Single edits to a minibinder against a nuclear transport factor 2 family protein

The target was a nuclear transport factor 2 family protein from Erythrobacter, possibly a single domain of it.

Target sequence: MRLRNIIFTAAILTASPVVGAEEDNPENGQDQSAARAVQAHVDAYRSGDLGRFLGTFAPDAIVNLNGVTVATGHQQISALYRVNFVQGAPAIRVDSSGMNGDLLFLSIAYIFPDGSEVCCSYSEYEVTNGKITRLYTQG

Starting binder sequence: SDERVRELLAELAEMLANPENSTPEEVEAVMDELVDEIGKVKDSRLQFEFIKAKQEFFEKRAKLQQ

Here is the predicted structure of the unmutated complex.
Amino acid sequence: MRLRNIIFTAAILTASPVVGAEEDNPENGQDQSAARAVQAHVDAYRSGDLGRFLGTFAPDAIVNLNGVTVATGHQQISALYRVNFVQGAPAIRVDSSGMNGDLLFLSIAYIFPDGSEVCCSYSEYEVTNGKITRLYTQG
Amino acid sequence: SDERVRELLAELAEMLANPENSTPEEVEAVMDELVDEIGKVKDSRLQFEFIKAKQEFFEKRAKLQQ
Repeated sequence: MRLRNIIFTAAILTASPVVGAEEDNPENGQDQSAARAVQAHVDAYRSGDLGRFLGTFAPDAIVNLNGVTVATGHQQISALYRVNFVQGAPAIRVDSSGMNGDLLFLSIAYIFPDGSEVCCSYSEYEVTNGKITRLYTQG
Repeated sequence: SDERVRELLAELAEMLANPENSTPEEVEAVMDELVDEIGKVKDSRLQFEFIKAKQEFFEKRAKLQQ
């Protein structure tokens, strides 16, 4: 029943409080990974940086409009979206978000400089390894 | 200028409504000029119109290829 002081000392040192180190590994984290990936995507859109926006997509990602695949891969996605990133494009507001099954959804409005709005674009996101692999948009 | 963009958007809208009057290459040329001009506009509604017209073009083209 006598334990060595060495073991006890080592246990104390190794059992010191683990301060909340930032954790990069998603744990059961498809929903958490999806949320982070889509937040980065929205932030990149708002930044006006097309390269940053493209970086939120997987290299082989697919964009689907109203049930039709219109872009595959960064080059085609860039061609589809470059007009959204010109100077003076309308701002966006996320009106709602959540889960539809395994997919994260957003509903967004476009905000014009005069304060008028056009609502809504609806998007669902498939995320794998922290990148958007499919974007499905209606409207 | 905003006036040039309005002319190009009107031309694009006519082409999309009457696809027999132009080739896909002609439509893409109008869209490419719009991309060059759209950064110069002051009226952001013109930019939104182009965003929607471009989405419509890509959707229609993809449907025809499928």

All structures and changes in binding described here were computed, and none was measured.

The first variant, with isoleucine in place of Phe48 in the binder's third helix, was predicted to weaken binding. The phenylalanine had rested against Pro90, Tyr110, Phe112 and Val118 of the target, whereas the variant could not be placed with confidence. A shorter, branched side chain probably could not cover this largely aromatic patch as a flat ring did.

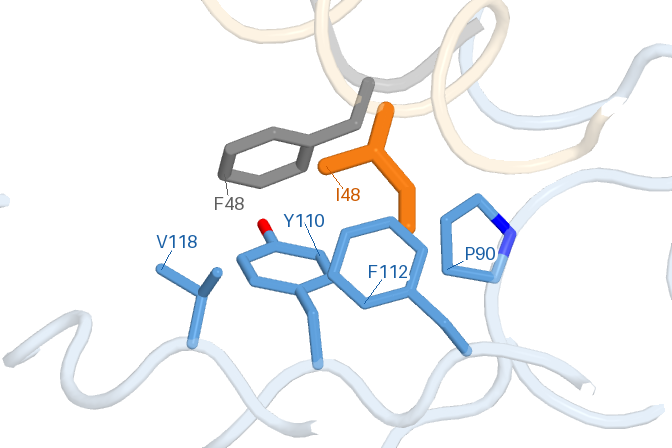
Isoleucine (orange) in place of Phe48 (gray), laid onto the earlier design's pose, with target residues Pro90, Tyr110, Phe112 and Val118 (blue). Dashes in these pictures mark polar contacts in a single prediction; the text counts only contacts that most of the models share.

Valine in place of Glu59, further along the same helix, was predicted to strengthen binding. The glutamate had formed a hydrogen bond with the target's Asn66; the valine instead lay against Leu65 and Val68 on the target's strands. Nonpolar packing there seemed to be worth more than the polar bond, although contacts also shifted elsewhere: the binder's Ile51 reached the target's Pro90, and its Ser44 left the target's Pro113. This variant became the best design so far.

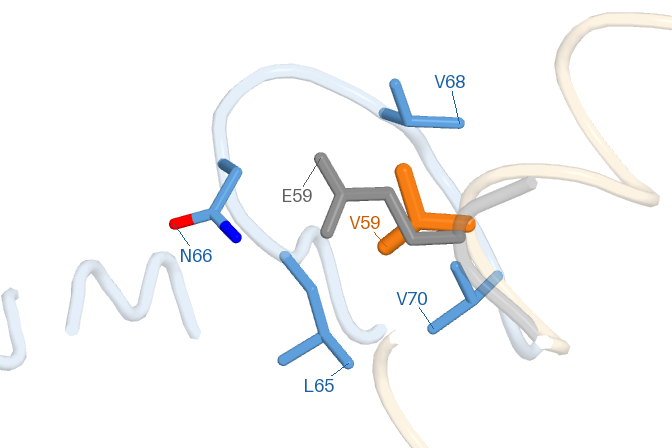
Valine in place of Glu59, with target residues Leu65, Asn66, Val68 and Val70.

With tryptophan in place of Ile51, also in the third helix, the design ranked far worse. The isoleucine had fitted against the target's Val83, Asn84 and Pro90, and no reliable pose emerged without it. The large indole ring may have been too bulky for that space.

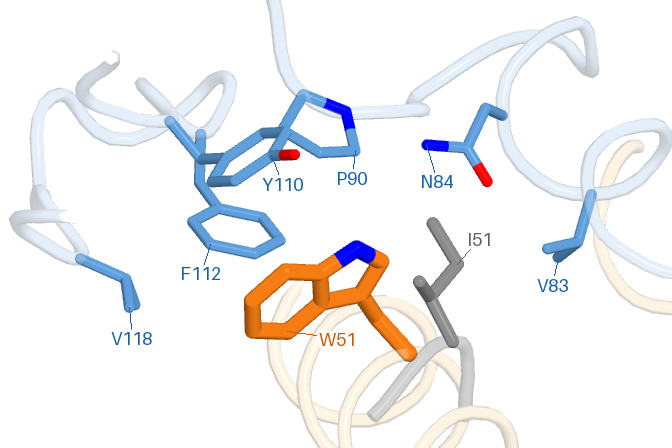
Tryptophan in place of Ile51, with target residues Val83, Asn84, Pro90, Tyr110, Phe112 and Val118.

Arginine in place of Phe58, in the third helix, was predicted to be harmful. The ring had spanned Val70 on a target strand and Ala79 and Leu80 on a target helix, but the arginine reached only Val70. A flexible, charged side chain was presumably a poor match for this nonpolar surface.

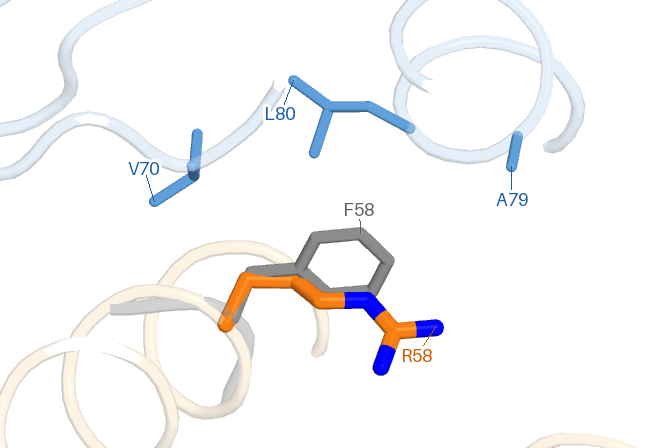
Arginine in place of Phe58, with target residues Val70, Ala79 and Leu80.

A variant carrying lysine in place of Ile51 ranked worse. The lysine kept contact with the target's Asn84 and reached Tyr110, but gave up Val83 and Pro90. The binder's Gln47 and Lys52 also lost hydrogen bonds to the target backbone. The likely cost was putting a charge where a compact hydrocarbon side chain had fitted.

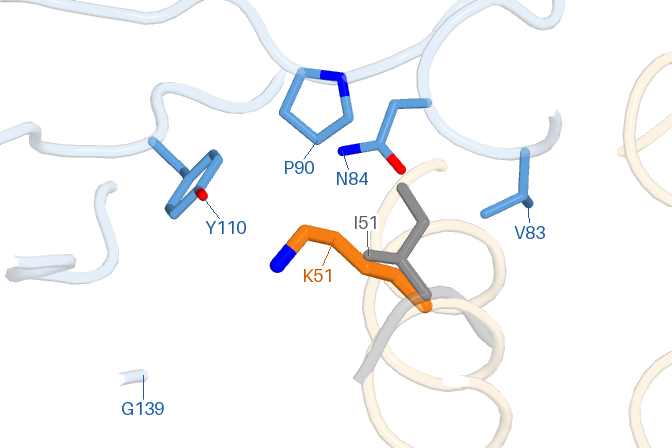
Lysine in place of Ile51, with target residues Val83, Asn84, Pro90, Tyr110 and Gly139.

Asparagine in place of Ile51 was predicted to be strongly deleterious, and the binder's position on the target became uncertain. Asparagine is close to isoleucine in size, so the result suggested that packing against the target's Val83 and Pro90 also required nonpolar character.

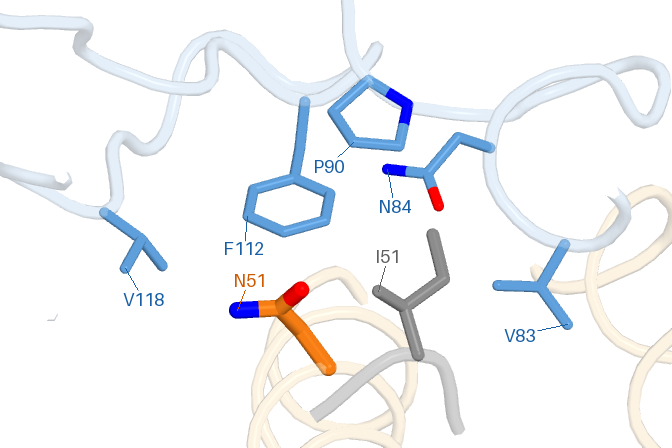
Asparagine in place of Ile51, with target residues Val83, Asn84, Pro90, Phe112 and Val118.

Methionine in place of Phe48 was predicted to weaken binding. It still touched the target's Tyr110 and Phe112, but no longer Val118. Hydrogen bonds to the target were rearranged as well, with the binder's Arg45 and Gln47 losing bonds and its Lys54 gaining some. Hydrophobicity alone apparently could not replace the breadth and rigidity of the ring.

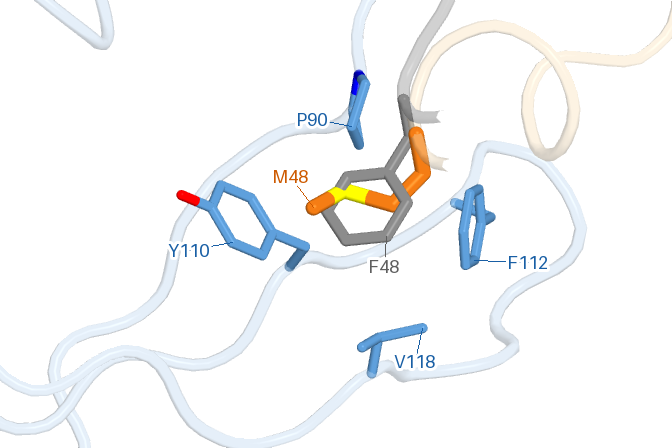
Methionine in place of Phe48, with target residues Pro90, Tyr110, Phe112 and Val118.

Tyrosine in place of Lys42, in the loop preceding the binder's third helix, ranked far worse. The lysine had made no steady contact with the target, yet the variant had no dependable pose. The contacts did not explain this result.

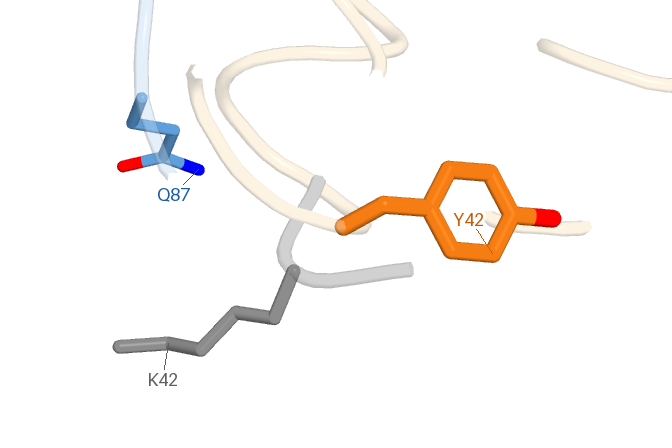
Tyrosine in place of Lys42, laid onto the earlier design's pose, with target residue Gln87.

For arginine in place of Phe48, the prediction was much weaker binding. The ring's packing against the target's Tyr110, Phe112 and Val118 gave way to a complex that could not be modelled confidently. Burying a positive charge against these residues would probably be costly, adding to the loss of the ring's shape.

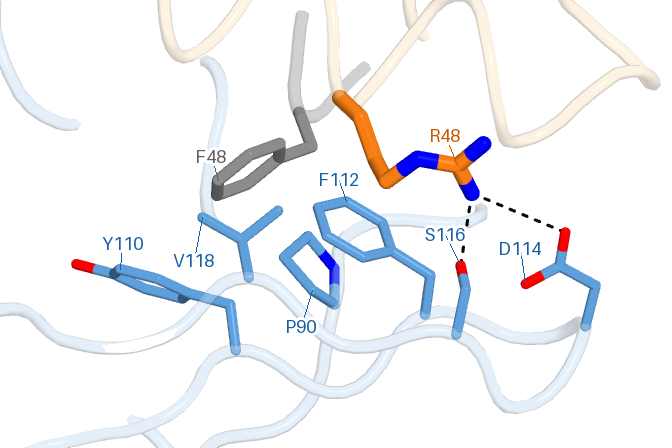
Arginine in place of Phe48, with target residues Pro90, Tyr110, Phe112, Asp114, Ser116 and Val118.

Serine in place of Lys40, in the binder's second helix, was predicted to be neutral. The lysine had no lasting contact with the target, and the serine only grazed the target's Gln87, so little appeared to be gained or lost. The edit was not carried forward.

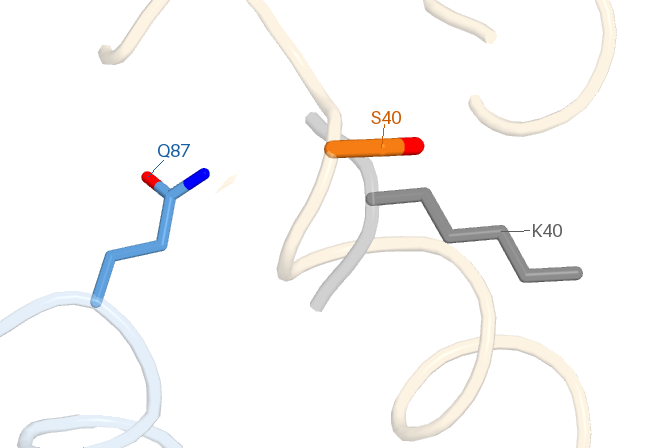
Serine in place of Lys40, with target residue Gln87.

Glutamate in place of Ile51 was predicted to be harmful. It held on to the target's Val83 but lost Asn84 and Pro90, and the binder shifted, bringing its Ser44 against the target's Gly88 and taking its Ile38 off the target's Val86. Since lysine had also fared poorly, the site seemed to disfavor a charge of either sign.

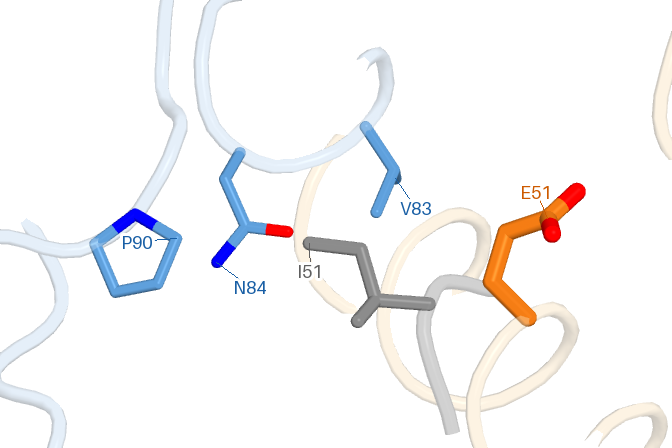
Glutamate in place of Ile51, with target residues Val83, Asn84 and Pro90.

Phenylalanine in place of Arg45, early in the third helix, was predicted to weaken binding greatly. The arginine had lain against the target's Phe112 while forming a hydrogen bond with Ser116. The phenylalanine made no steady contact with the target, although the binder's neighboring Ser44 now met Phe112. This position probably needed a flexible side chain with a hydrogen-bond donor at its tip.

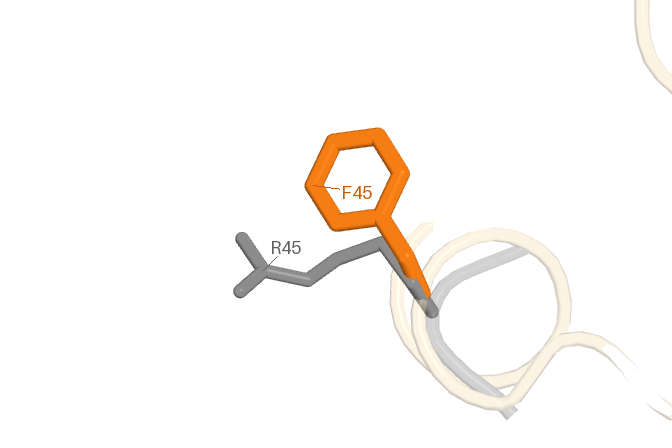
Phenylalanine in place of Arg45, with the old binder laid onto the new pose and no target residue close enough to be drawn.

With histidine in place of Phe58, the design ranked worse. The histidine preserved packing against the target's Val70 and Leu80 but lost Ala79. Its smaller, more polar ring presumably covered the nonpolar surface less well, in keeping with the arginine variant at this position.

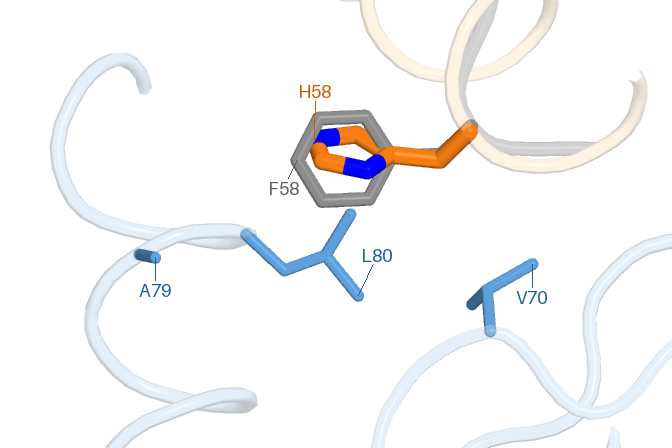
Histidine in place of Phe58, with target residues Val70, Ala79 and Leu80.

Glutamate in place of Arg45 was predicted to be very harmful. No trustworthy pose remained to compare with the arginine's contacts at the target's Phe112 and Ser116. A carboxylate cannot ordinarily donate a hydrogen bond, and it may also have been repelled by the target's nearby Asp114, which had formed a salt bridge with Arg45 in the starting design.

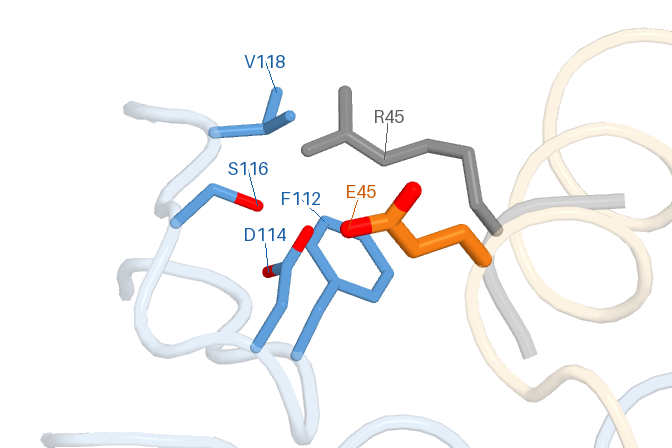
Glutamate in place of Arg45, laid onto the earlier design's pose, with target residues Phe112, Asp114, Ser116 and Val118.

A variant with glutamine in place of Ile51 ranked far worse. Here too, replacing the side chain that sat against the target's Val83, Asn84 and Pro90 left the pose unresolved. An amide longer than asparagine's was evidently no remedy, which again pointed to a need for compact, nonpolar packing.

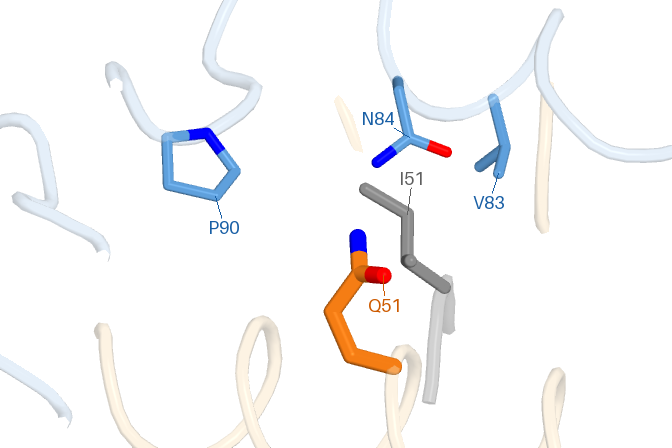
Glutamine in place of Ile51, with target residues Val83, Asn84 and Pro90.

Glutamine in place of Lys60, in the third helix, was predicted to be beneficial. Neither side chain made steady contact with the target, and the only gain was distant packing between the binder's Gln47 and the target's Gln87. The contacts offered no clear explanation. The edit joined Val59 in the best design so far.

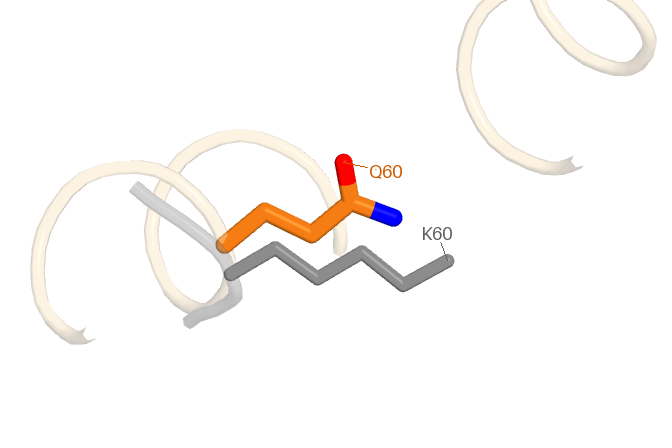
Glutamine in place of Lys60, with no target residue close enough to be drawn.

Tryptophan in place of Asp32, in the second helix, was predicted to be strongly deleterious. The aspartate had only brushed the target's Arg82, whereas the tryptophan packed against it, and the binder's Gln47 lost contacts with the target's Val83, Asn84 and Gln87. The added packing may not have made up for introducing bulk and removing a negative charge beside the arginine.

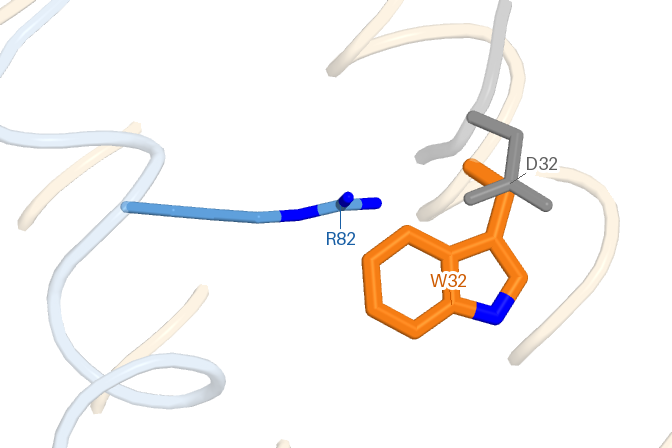
Tryptophan in place of Asp32, with target residue Arg82.

Phenylalanine in place of Lys54, in the third helix, was predicted to strengthen binding greatly. The lysine had touched the target's Val83 and hydrogen-bonded to the backbone of Ala79, but its positive charge sat close to Arg82. The phenylalanine gave up that bond and kept the Val83 contact. Meanwhile the binder's Asp32 formed a salt bridge with Arg82, and its Val35 settled against Arg82 and Val83. Removing the repulsion probably let the second helix engage this part of the target. Gln47 lost the same contacts as in the preceding variant, so those did not seem essential. This became the best design so far.

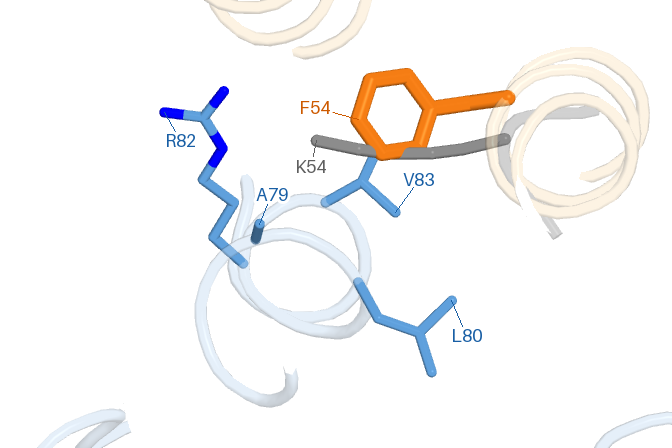
Phenylalanine in place of Lys54, with target residues Ala79, Leu80, Arg82 and Val83.

Glutamine in place of Arg45 was predicted to be harmless, ranking about the same as the best design so far. Like the arginine, it lay against the target's Phe112 and hydrogen-bonded to Ser116, although the binder's Ala62 lost touch with the target's Val70. A flexible hydrogen-bond donor thus appeared sufficient, even without a positive charge. The edit was not retained.

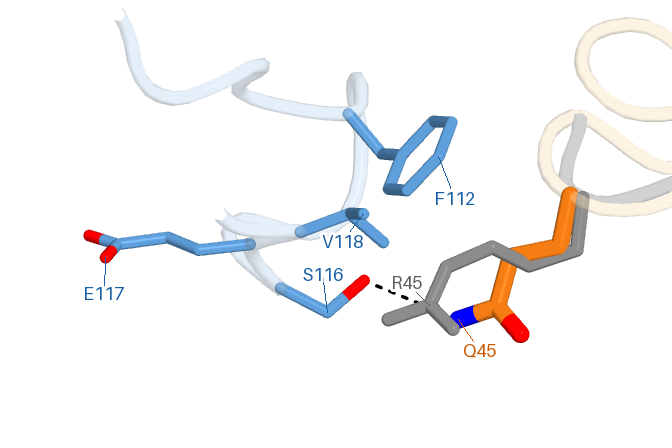
Glutamine in place of Arg45, with target residues Phe112, Ser116, Glu117 and Val118.

The best design overall carried valine in place of Glu59, glutamine in place of Lys60 and phenylalanine in place of Lys54. It ranked far better than the starting design, and its interface was predicted with confidence.

Final binder sequence: SDERVRELLAELAEMLANPENSTPEEVEAVMDELVDEIGKVKDSRLQFEFIKAFQEFFVQRAKLQQ

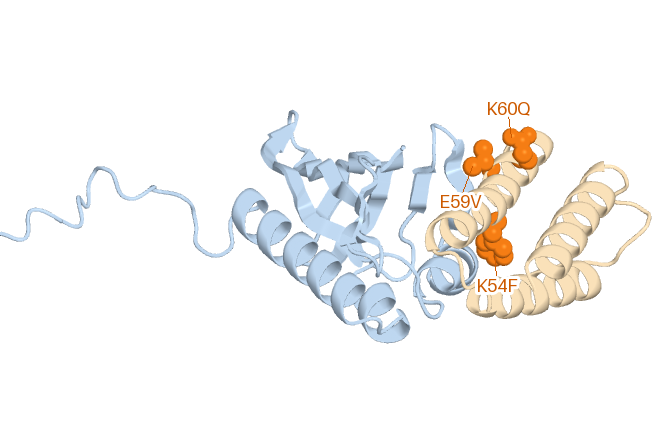
The whole final complex, with the target in pale blue, the binder in pale orange and the side chains that differ from the start as orange spheres.

Against this target, the predictions favored a largely nonpolar face on the binder's third helix. They favored phenylalanine at binder position 48, against the target's Pro90, Tyr110 and Phe112, and at position 58, across Val70, Ala79 and Leu80. Isoleucine at 51 and phenylalanine at 54 suited the target's Val83, and valine at 59 suited its Leu65, Val68 and Val70. Among polar groups, they favored a flexible donor such as arginine or glutamine at binder position 45, reaching the target's Ser116, and aspartate at 32, paired with its Arg82. The binder's Gln47 and Gln55 also made hydrogen bonds in the final model but were never varied.

The predictions disfavored charged, polar or oversized side chains at binder position 51, every tested replacement of Phe48 or Phe58, an acidic or aromatic residue at 45, tryptophan at 32, and lysine at 54 beside the target's Arg82. Positions without steady target contact also mattered, for unclear reasons: glutamine was favored over lysine at 60, and tyrosine was strongly disfavored at 42.